Design review of an antibody Fv against a Microbacterium PqqD family protein

The target is a PqqD family protein from Microbacterium, or possibly one domain of it, with this sequence: MKRVRPSDQCAVIDDDGVVYVAPLPDGPILVLDGVSALIWQTVCDSQIDDAVAYVADATGQRPEDIAGHVDAFVTDLVRRGALVVDDHG

The site centres on the helix from Val52 to Thr59, which presents Tyr54 and Asp57 among small alanines. Gln41, Asp45, Ile48 and Asp50 lie toward one end, and Gly60, Arg62, Pro63 and Glu64 toward the other.

The starting Fv, numbered sequentially along each chain, is: VH: EVQLVESGGGLVQPGRSLKLSCLASGSTSSILSMKWIRQAPGKGLEWVASIFLRFSKTYYADTVKGRFTISRDNARNTLYLQMTSLRSEDTALYYCAATAIYNSYPVIDFWGPGTVVTVSS VL: EIVLTQSPTTMAASPGEKVTLNCLASSSVSYITWYQQKSGASPKLWIYGTSNLASGVPNRFSGSGSGTSYSLAISSMEAEDVATYYCLHRSYGARLTFGAGTKLELK

Predicted complex (target, then binder):
Amino acid sequence: MKRVRPSDQCAVIDDDGVVYVAPLPDGPILVLDGVSALIWQTVCDSQIDDAVAYVADATGQRPEDIAGHVDAFVTDLVRRGALVVDDHG
Amino acid sequence: EVQLVESGGGLVQPGRSLKLSCLASGSTSSILSMKWIRQAPGKGLEWVASIFLRFSKTYYADTVKGRFTISRDNARNTLYLQMTSLRSEDTALYYCAATAIYNSYPVIDFWGPGTVVTVSS
Amino acid sequence: EIVLTQSPTTMAASPGEKVTLNCLASSSVSYITWYQQKSGASPKLWIYGTSNLASGVPNRFSGSGSGTSYSLAISSMEAEDVATYYCLHRSYGARLTFGAGTKLELK
Repeated sequence: MKRVRPSDQCAVIDDDGVVYVAPLPDGPILVLDGVSALIWQTVCDSQIDDAVAYVADATGQRPEDIAGHVDAFVTDLVRRGALVVDDHG
Repeated sequence: EVQLVESGGGLVQPGRSLKLSCLASGSTSSILSMKWIRQAPGKGLEWVASIFLRFSKTYYADTVKGRFTISRDNARNTLYLQMTSLRSEDTALYYCAATAIYNSYPVIDFWGPGTVVTVSS
Repeated sequence: EIVLTQSPTTMAASPGEKVTLNCLASSSVSYITWYQQKSGASPKLWIYGTSNLASGVPNRFSGSGSGTSYSLAISSMEAEDVATYYCLHRSYGARLTFGAGTKLELK
């Protein structure tokens, strides 16, 4: 899975298990709760090597199914400008 | 390999409190979450509480919610279970356990030997 | 809340017999994990992801099932297989549900 981080072009607030992301200059605020907030928190945390395993542990879903949901989530949020792919080049 | 050693069990009267500890040692970097699981004499396994080591999210079985608190001391590599308002039905061997990744699956892969809690008047 | 019902509660088998232990979920689940517990010992991971044997588990063991019906089978009972076997389901909110266990004994 690709490493990602929150975009510097967004304001991000994590409040008691709900993540609010405001893309600049003029995007609607994204409200991530439940499983979406968990996915955001785990994919953005550099100390978590396996976000899929964390989410599978917390939700009871098969790792294979979680992997697809995580990939779709990351793809969508990169497209929206909320996440940035963290590569070497 | 991870080693878990529980302590703090004992004989207590109903309504009293007790705090269990679990010292984790070894290669703990792969641990996703830690749990308390109990086994009443002659009975099966029962999940009590979980803590995810990142984010410190906690979860409780309905039978203990509001009475027990799971917590962790990162500096001491120690898991705790604070038990209050103890009842006779809380009598059990309490296992400390750790969830790790096992061939892509989260599994409870490490168990301590358990510490006995007896709640009796 | 998911309930796991294991049957039979106790089973005795002679060496060489085929053994099947059942785990029935009250509603559909994604997969089941099995643990073996010998008398006086902590549980051990035995089968994960419904059908995968943990390291060191003899090939005479197998796991199967889907939906609500799952099983652990031993193709040929051996004395070292005497134990209690628990099925486990993990659900949302990190909740864990164990079945009550099946105690397997030598006949």

Heavy-chain Leu32, Phe52 and Arg54 gather around target Tyr54, while heavy-chain Ser33 and Lys35 and light-chain Arg90 engage target Asp57. All structures and binding outcomes here are computed predictions, with no measurements behind them. Each step is compared with the parent, meaning the best design up to that point.

Step 1 changes light-chain serine 91 to aspartate in CDR-L3. Predicted binding trails that of the parent, so serine stays. The serine only grazes target Ala58, Thr59 and Gly60, and the variant cannot be placed reliably on the target. An added negative charge near target Asp57 may be unwelcome, though there are no new contacts to check that against.

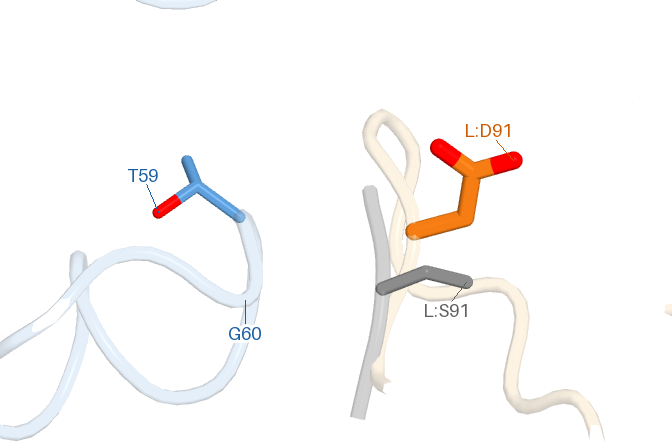
Light-chain serine 91 to aspartate beside target Thr59 and Gly60, with the old side chain gray, the new one orange and the target residues blue. These views use one predicted model apiece and draw its polar contacts as dashes; a bond that most other predictions lack is treated as absent in the text.

Step 2 changes heavy-chain serine 33 to tyrosine in CDR-H1. In the prediction this mutant looks like a setback, and it is dropped. Serine hydrogen-bonds to target Asp57, whereas tyrosine yields no dependable model of the complex. The ring is probably too large for a spot where several binder side chains converge.

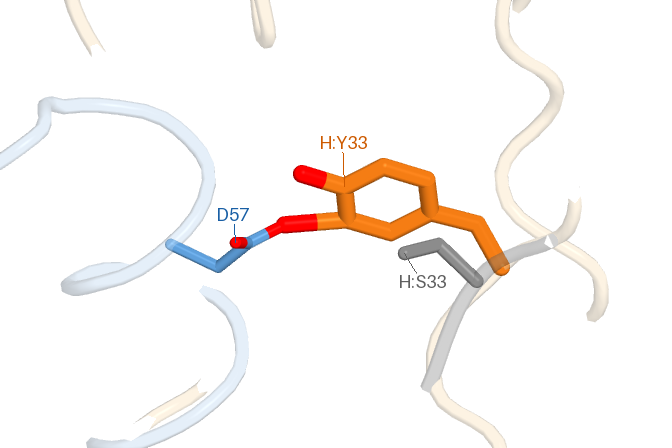
Heavy-chain serine 33 to tyrosine, with target Asp57.

Step 3 changes heavy-chain phenylalanine 55 to aspartate in CDR-H2. Predicted binding goes up, and the variant becomes the parent. Phenylalanine lies against target Gln41, Thr42, Asp45 and Ile48; aspartate instead rests on target Tyr54 and hydrogen-bonds to it. A small polar group may suit this largely polar edge better than a ring, even with the like charge of target Asp45 close by.

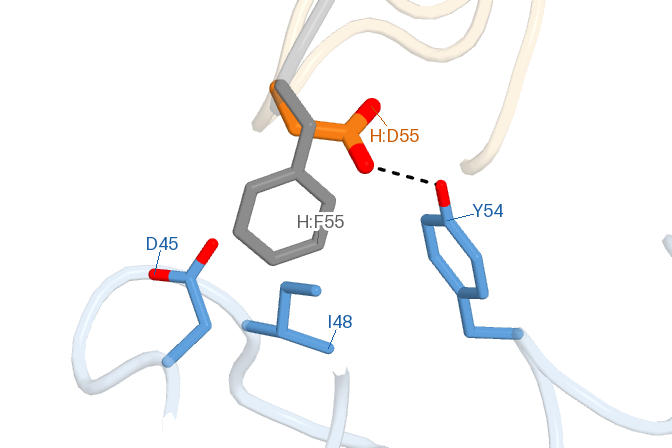
Heavy-chain phenylalanine 55 to aspartate near target Asp45, Ile48 and Tyr54, with the old binder laid onto the new pose.

Step 4 changes heavy-chain aspartate 55 to threonine. Computed binding falls short of the parent's, so aspartate is kept. Threonine preserves both the packing and the hydrogen bond with target Tyr54, and it removes the like charge near target Asp45. The contacts therefore do not explain the loss.

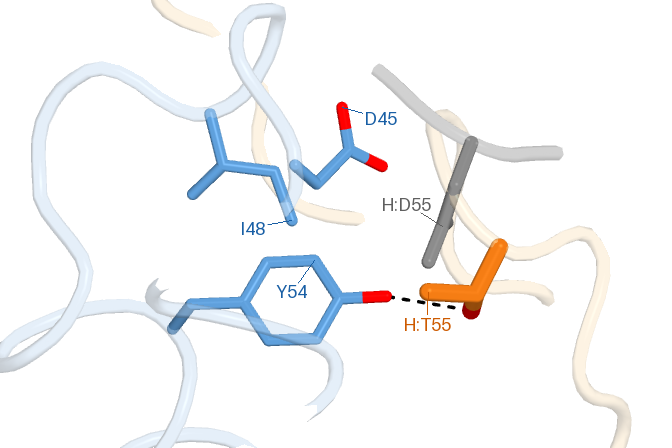
Heavy-chain aspartate 55 to threonine, with target Asp45, Ile48 and Tyr54.

Step 5 changes heavy-chain tyrosine 105 to phenylalanine in CDR-H3 and light-chain serine 91 to aspartate. As modelled, the pair looks like a large setback, and the parent stands. The tyrosine hydrogen-bonds to target Arg62 and Glu64 and leans on Pro63, while the serine makes only glancing contact. The variant has no trustworthy placement. Phenylalanine lacks the hydrogen-bonding hydroxyl, but the aspartate is already unfavorable alone in step 1, so the hydroxyl's share is unknown.

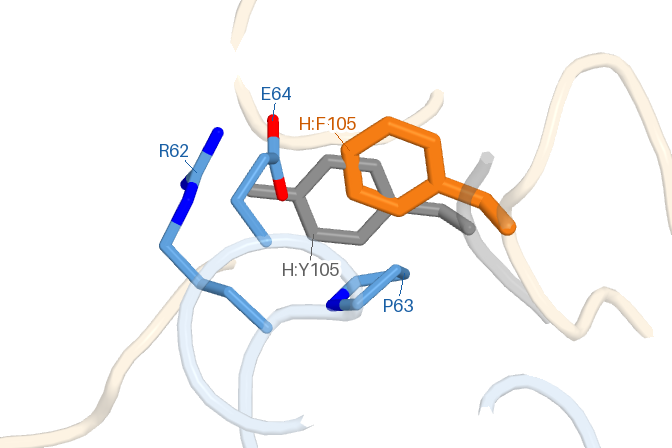
Heavy-chain tyrosine 105 to phenylalanine, with target Arg62, Pro63 and Glu64.

Step 6 changes heavy-chain isoleucine 101 to proline in CDR-H3. Expected binding rises, and proline is carried forward. Both residues sit against target Asp50 and Ala53, so the differences appear elsewhere. Heavy-chain Ser104 gains a hydrogen bond to target Asp50, and heavy-chain Thr99 and Arg54 now reach target Asp57 and Gln41 respectively, while light-chain Tyr92 loses touch with target Val35. Proline restricts the backbone and may hold the loop in a shape that fits the helix.

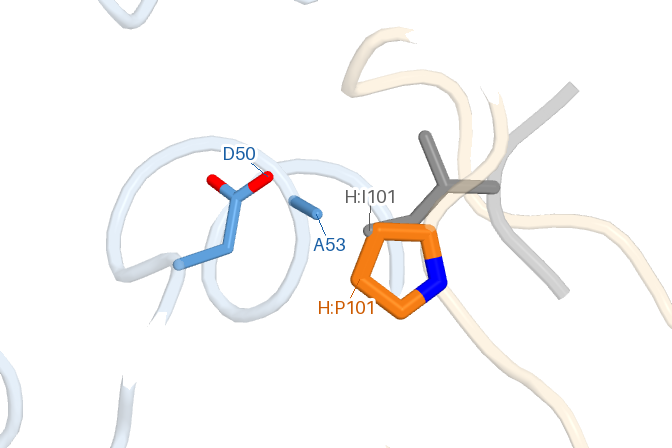
Heavy-chain isoleucine 101 to proline, with target Asp50 and Ala53.

Step 7 changes light-chain serine 91 to threonine. The variant's predicted binding lags behind the parent's, and it is set aside. Threonine skims target Ala58, Thr59 and Gly60 just as serine does, so the contacts offer no reason. Its extra methyl group might disturb the loop itself.

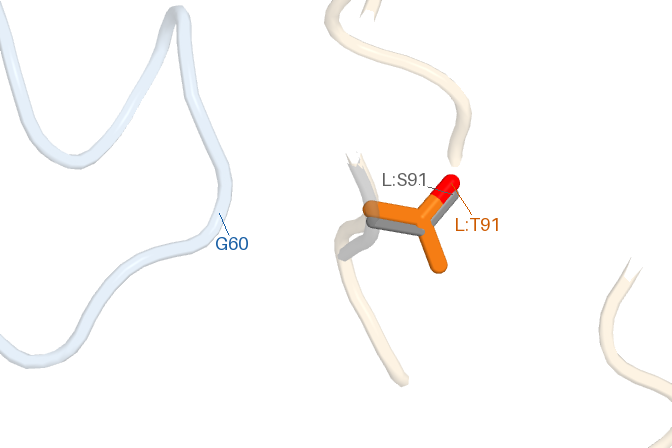
Light-chain serine 91 to threonine, with target Gly60.

Step 8 changes heavy-chain serine 33 to threonine. Honestly, this mutant looks like a wash in the prediction, and serine remains. The hydrogen bond to target Asp57 survives, although heavy-chain Arg54 loses its backbone hydrogen bond to target Tyr54 and heavy-chain Thr99 slips off Asp57. Read alongside step 2, this suggests that the position has room for a small hydroxyl side chain but not a bulky one.

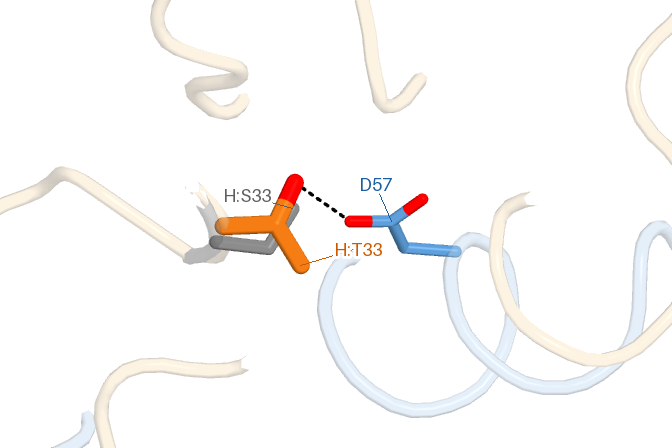
Heavy-chain serine 33 to threonine, with target Asp57.

Step 9 changes heavy-chain leucine 32 to glutamate in CDR-H1 and light-chain serine 30 to glycine in CDR-L1. Predicted binding drops sharply, and neither change is kept. In the parent, the leucine covers target Ala53 and Tyr54 and the serine has a backbone hydrogen bond with target Arg62. No reliable complex emerges for the variant. Glutamate would put a charge on a nonpolar patch flanked by acids, and glycine could loosen its loop; either may contribute.

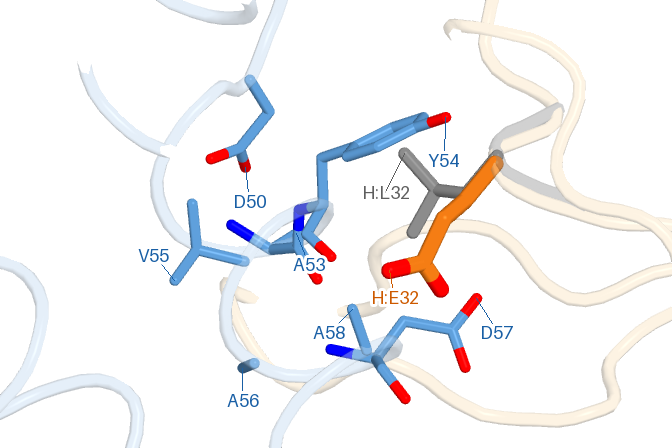
Heavy-chain leucine 32 to glutamate near target Asp50, Ala53, Tyr54 and Asp57, with the variant laid onto the earlier design's pose.

Step 10 changes heavy-chain arginine 54 to asparagine in CDR-H2. Modelled binding trails the parent's, so arginine stays. Arginine stretches across target Gln41, Thr42, Asp45, Ile48 and Tyr54 and forms a salt bridge with Asp45. Asparagine retains the contacts with Ile48 and Tyr54, including the backbone hydrogen bond, and adds a hydrogen bond to Tyr54. That apparently does not make up for the lost reach and charge.

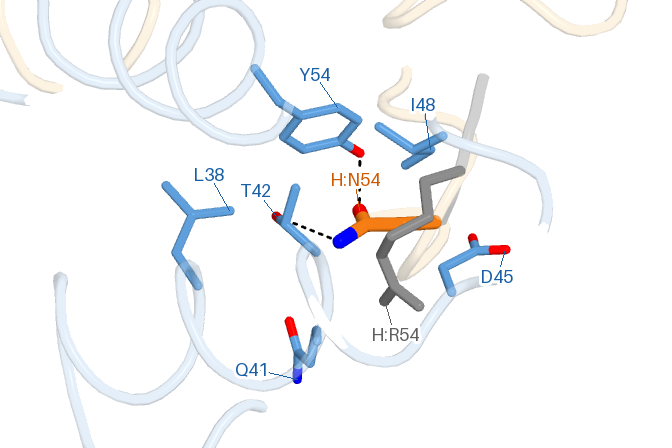
Heavy-chain arginine 54 to asparagine, with target Gln41, Thr42, Asp45, Ile48 and Tyr54.

Step 11 changes heavy-chain leucine 32 to arginine and heavy-chain proline 106 to alanine. By computation the mutant looks much worse, and it is discarded. The leucine sits on target Ala53 and Tyr54 and the CDR-H3 proline on target Ala56 and Asp57, but where their replacements sit is uncertain. Both changes could spoil the close fit along the helix, and their effects cannot be separated here.

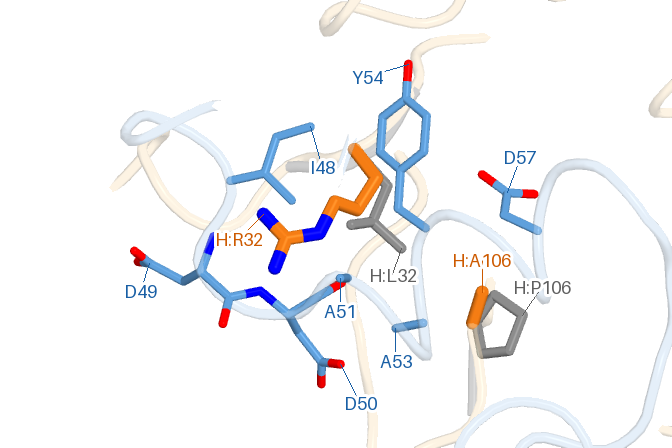
Heavy-chain leucine 32 to arginine and proline 106 to alanine near target Asp50, Ala53, Tyr54 and Asp57, with the variant laid onto the earlier design's pose.

Step 12 changes heavy-chain threonine 99 to serine in CDR-H3 and light-chain alanine 94 to leucine in CDR-L3. Predicted binding goes down, leaving the parent in place. Serine hardly reaches target Asp57, where threonine packs, and leucine trades alanine's main-chain hydrogen bond with target Ala58 for packing on Asp57. Heavy-chain Leu32 also comes to touch Asp57, but heavy-chain Lys35 loses its salt bridge there, and heavy-chain Phe52 its contact. The backbone bond from heavy-chain Arg54 to target Tyr54 goes too. The pair seems to upset the arrangement around that aspartate.

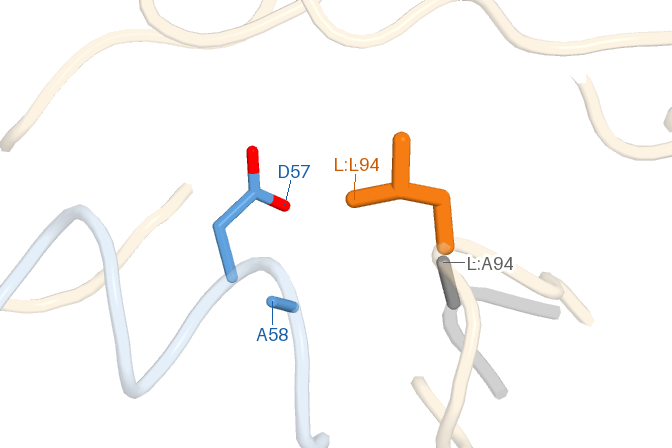
Light-chain alanine 94 to leucine, with target Asp57 and Ala58.

Step 13 changes heavy-chain phenylalanine 52 to valine and heavy-chain arginine 54 to threonine, both in CDR-H2. Expected binding is below the parent's, and both are dropped. Phenylalanine spans target Tyr54, Asp57 and Ala58, whereas valine makes no consistent contact. Of arginine's contacts, threonine keeps only the packing on Tyr54. Heavy-chain Thr99 also leaves target Asp57, light-chain Tyr92 loses its main-chain bond to target Thr59, and that of light-chain Ala94 moves from target Ala58 to Asp57. The shorter side chains probably cover too little of the site.

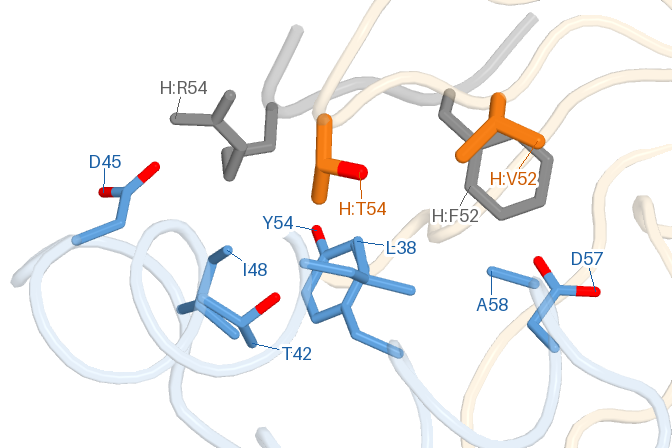
Heavy-chain phenylalanine 52 to valine and arginine 54 to threonine, with target Asp45, Ile48, Tyr54, Asp57 and Ala58.

Step 14 changes heavy-chain leucine 32 to lysine. In the model this looks like a large loss, and leucine stays. Leucine's fit against target Ala53 and Tyr54 gives way to a complex too uncertain to read. Because this change comes alone, it supports the inference from steps 9 and 11 that this patch disfavors a charged side chain, even a positive one on an acidic target.

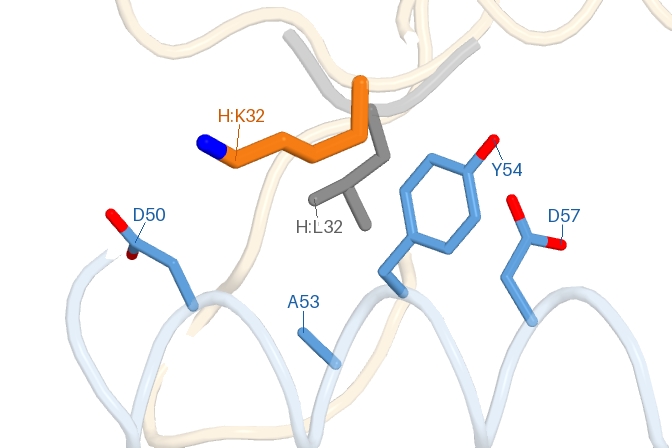
Heavy-chain leucine 32 to lysine, with target Asp50, Ala53, Tyr54 and Asp57.

Step 15 changes light-chain tyrosine 92 to serine in CDR-L3. Predicted binding surpasses that of the parent, which this variant replaces. Both residues make the same main-chain hydrogen bond with target Thr59, so the contacts leave the gain unexplained. The ring has no steady target contact in the parent and appears dispensable.

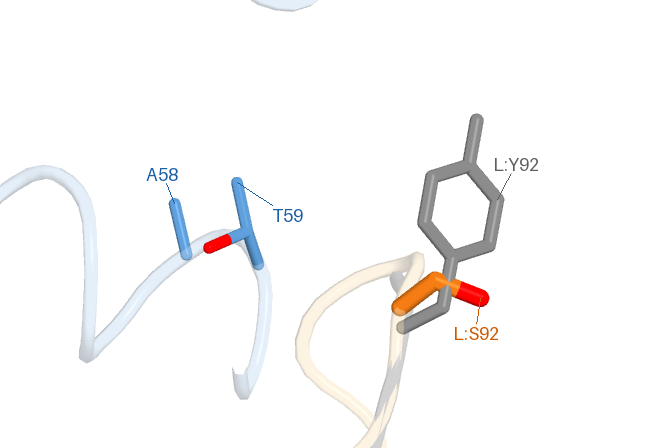
Light-chain tyrosine 92 to serine, with target Ala58 and Thr59.

Step 16 changes heavy-chain leucine 32 to isoleucine and light-chain serine 30 to asparagine. As computed, the mutant looks like an improvement, and both changes are kept. Isoleucine still covers target Ala53 and Tyr54 and also touches Asp57. Asparagine stays against target Arg62, but exchanges serine's backbone bond there for a hydrogen bond to the backbone of target Gly60. Heavy-chain Tyr105 loses its hydrogen bond to Arg62. Broader nonpolar packing, the new bond or both could account for the gain.

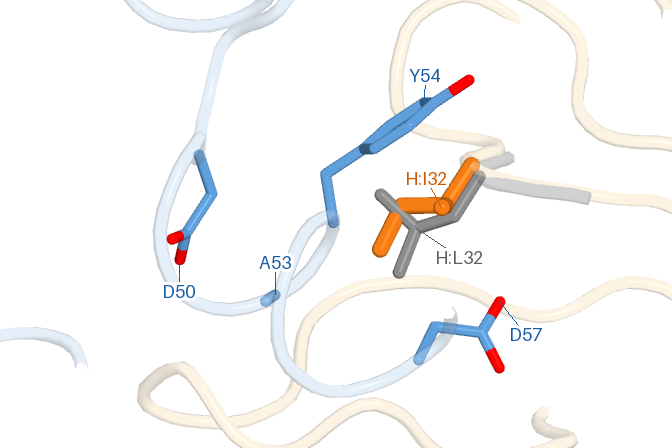
Heavy-chain leucine 32 to isoleucine, with target Asp50, Ala53, Tyr54 and Asp57.

Step 17 changes light-chain serine 91 to threonine and light-chain alanine 94 to serine. Predicted binding stays about level, and the parent is retained. Position 91 still only brushes the target. Ser94 moves alanine's packing and main-chain bond from target Ala58 to Asp57 and adds a hydrogen bond there. Light-chain Ser92 gains contact with target Thr59, and light-chain Gly93 a main-chain bond with Ala58. Against that, heavy-chain Lys35 loses its salt bridge to Asp57, heavy-chain Arg54 its backbone bond to target Tyr54, and light-chain Arg90 its contact with target Gly60. Gains and losses plausibly cancel.

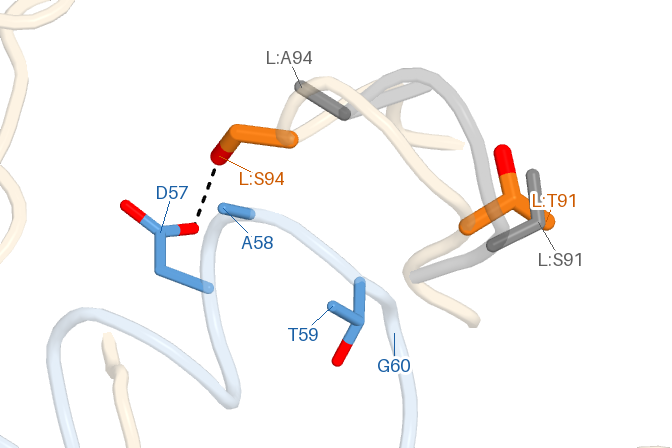
Light-chain serine 91 to threonine and alanine 94 to serine, with target Asp57, Ala58, Thr59 and Gly60.

The best design overall comes from step 16: VH: EVQLVESGGGLVQPGRSLKLSCLASGSTSSIISMKWIRQAPGKGLEWVASIFLRDSKTYYADTVKGRFTISRDNARNTLYLQMTSLRSEDTALYYCAATAPYNSYPVIDFWGPGTVVTVSS VL: EIVLTQSPTTMAASPGEKVTLNCLASSSVNYITWYQQKSGASPKLWIYGTSNLASGVPNRFSGSGSGTSYSLAISSMEAEDVATYYCLHRSSGARLTFGAGTKLELK

It differs from the start by heavy-chain Ile32, Asp55 and Pro101 and light-chain Asn30 and Ser92. Its predicted binding is far better than the starting design's, and its interface is modelled with confidence.

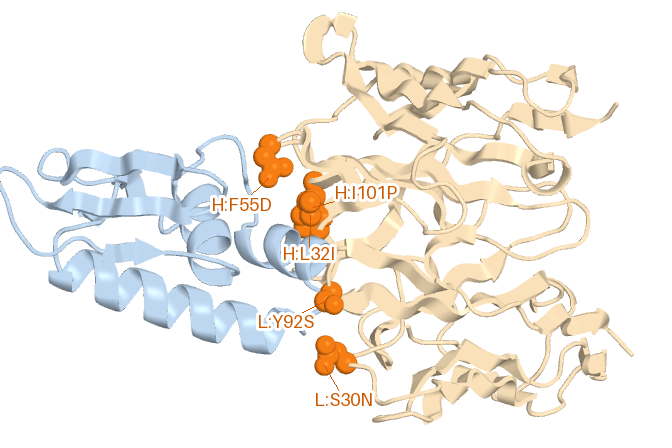
The whole final complex, with the target pale blue, the binder pale orange and the side chains that differ from the start as orange spheres.

The predictions favor a binder that surrounds target Asp57 with polar partners and covers the neighboring helix with nonpolar ones. Heavy-chain Lys35 and light-chain Arg90 supply the positive charge, supported by a small hydroxyl side chain at heavy-chain 33. The cover comes from a branched nonpolar residue at heavy-chain 32, together with heavy-chain Phe52, Pro101 and Pro106. Arginine is favored at heavy-chain 54, probably for its reach, since in the final model it hydrogen-bonds to target Gln41 and touches Asp45 without a salt bridge. Aspartate is the best residue tried at heavy-chain 55, although it has no steady contact in that model.

At the other end of the site, the favored design sets heavy-chain Tyr105 against target Pro63 and Glu64, and light-chain Asn30 and Tyr31 against target Arg62. Small residues at light-chain 92 and 94 pair their backbones with target Thr59 and Ala58. The predictions argue against charge at heavy-chain 32, bulk at heavy-chain 33, shortening heavy-chain 54 alone or together with 52, and aspartate or a lone threonine change at light-chain 91.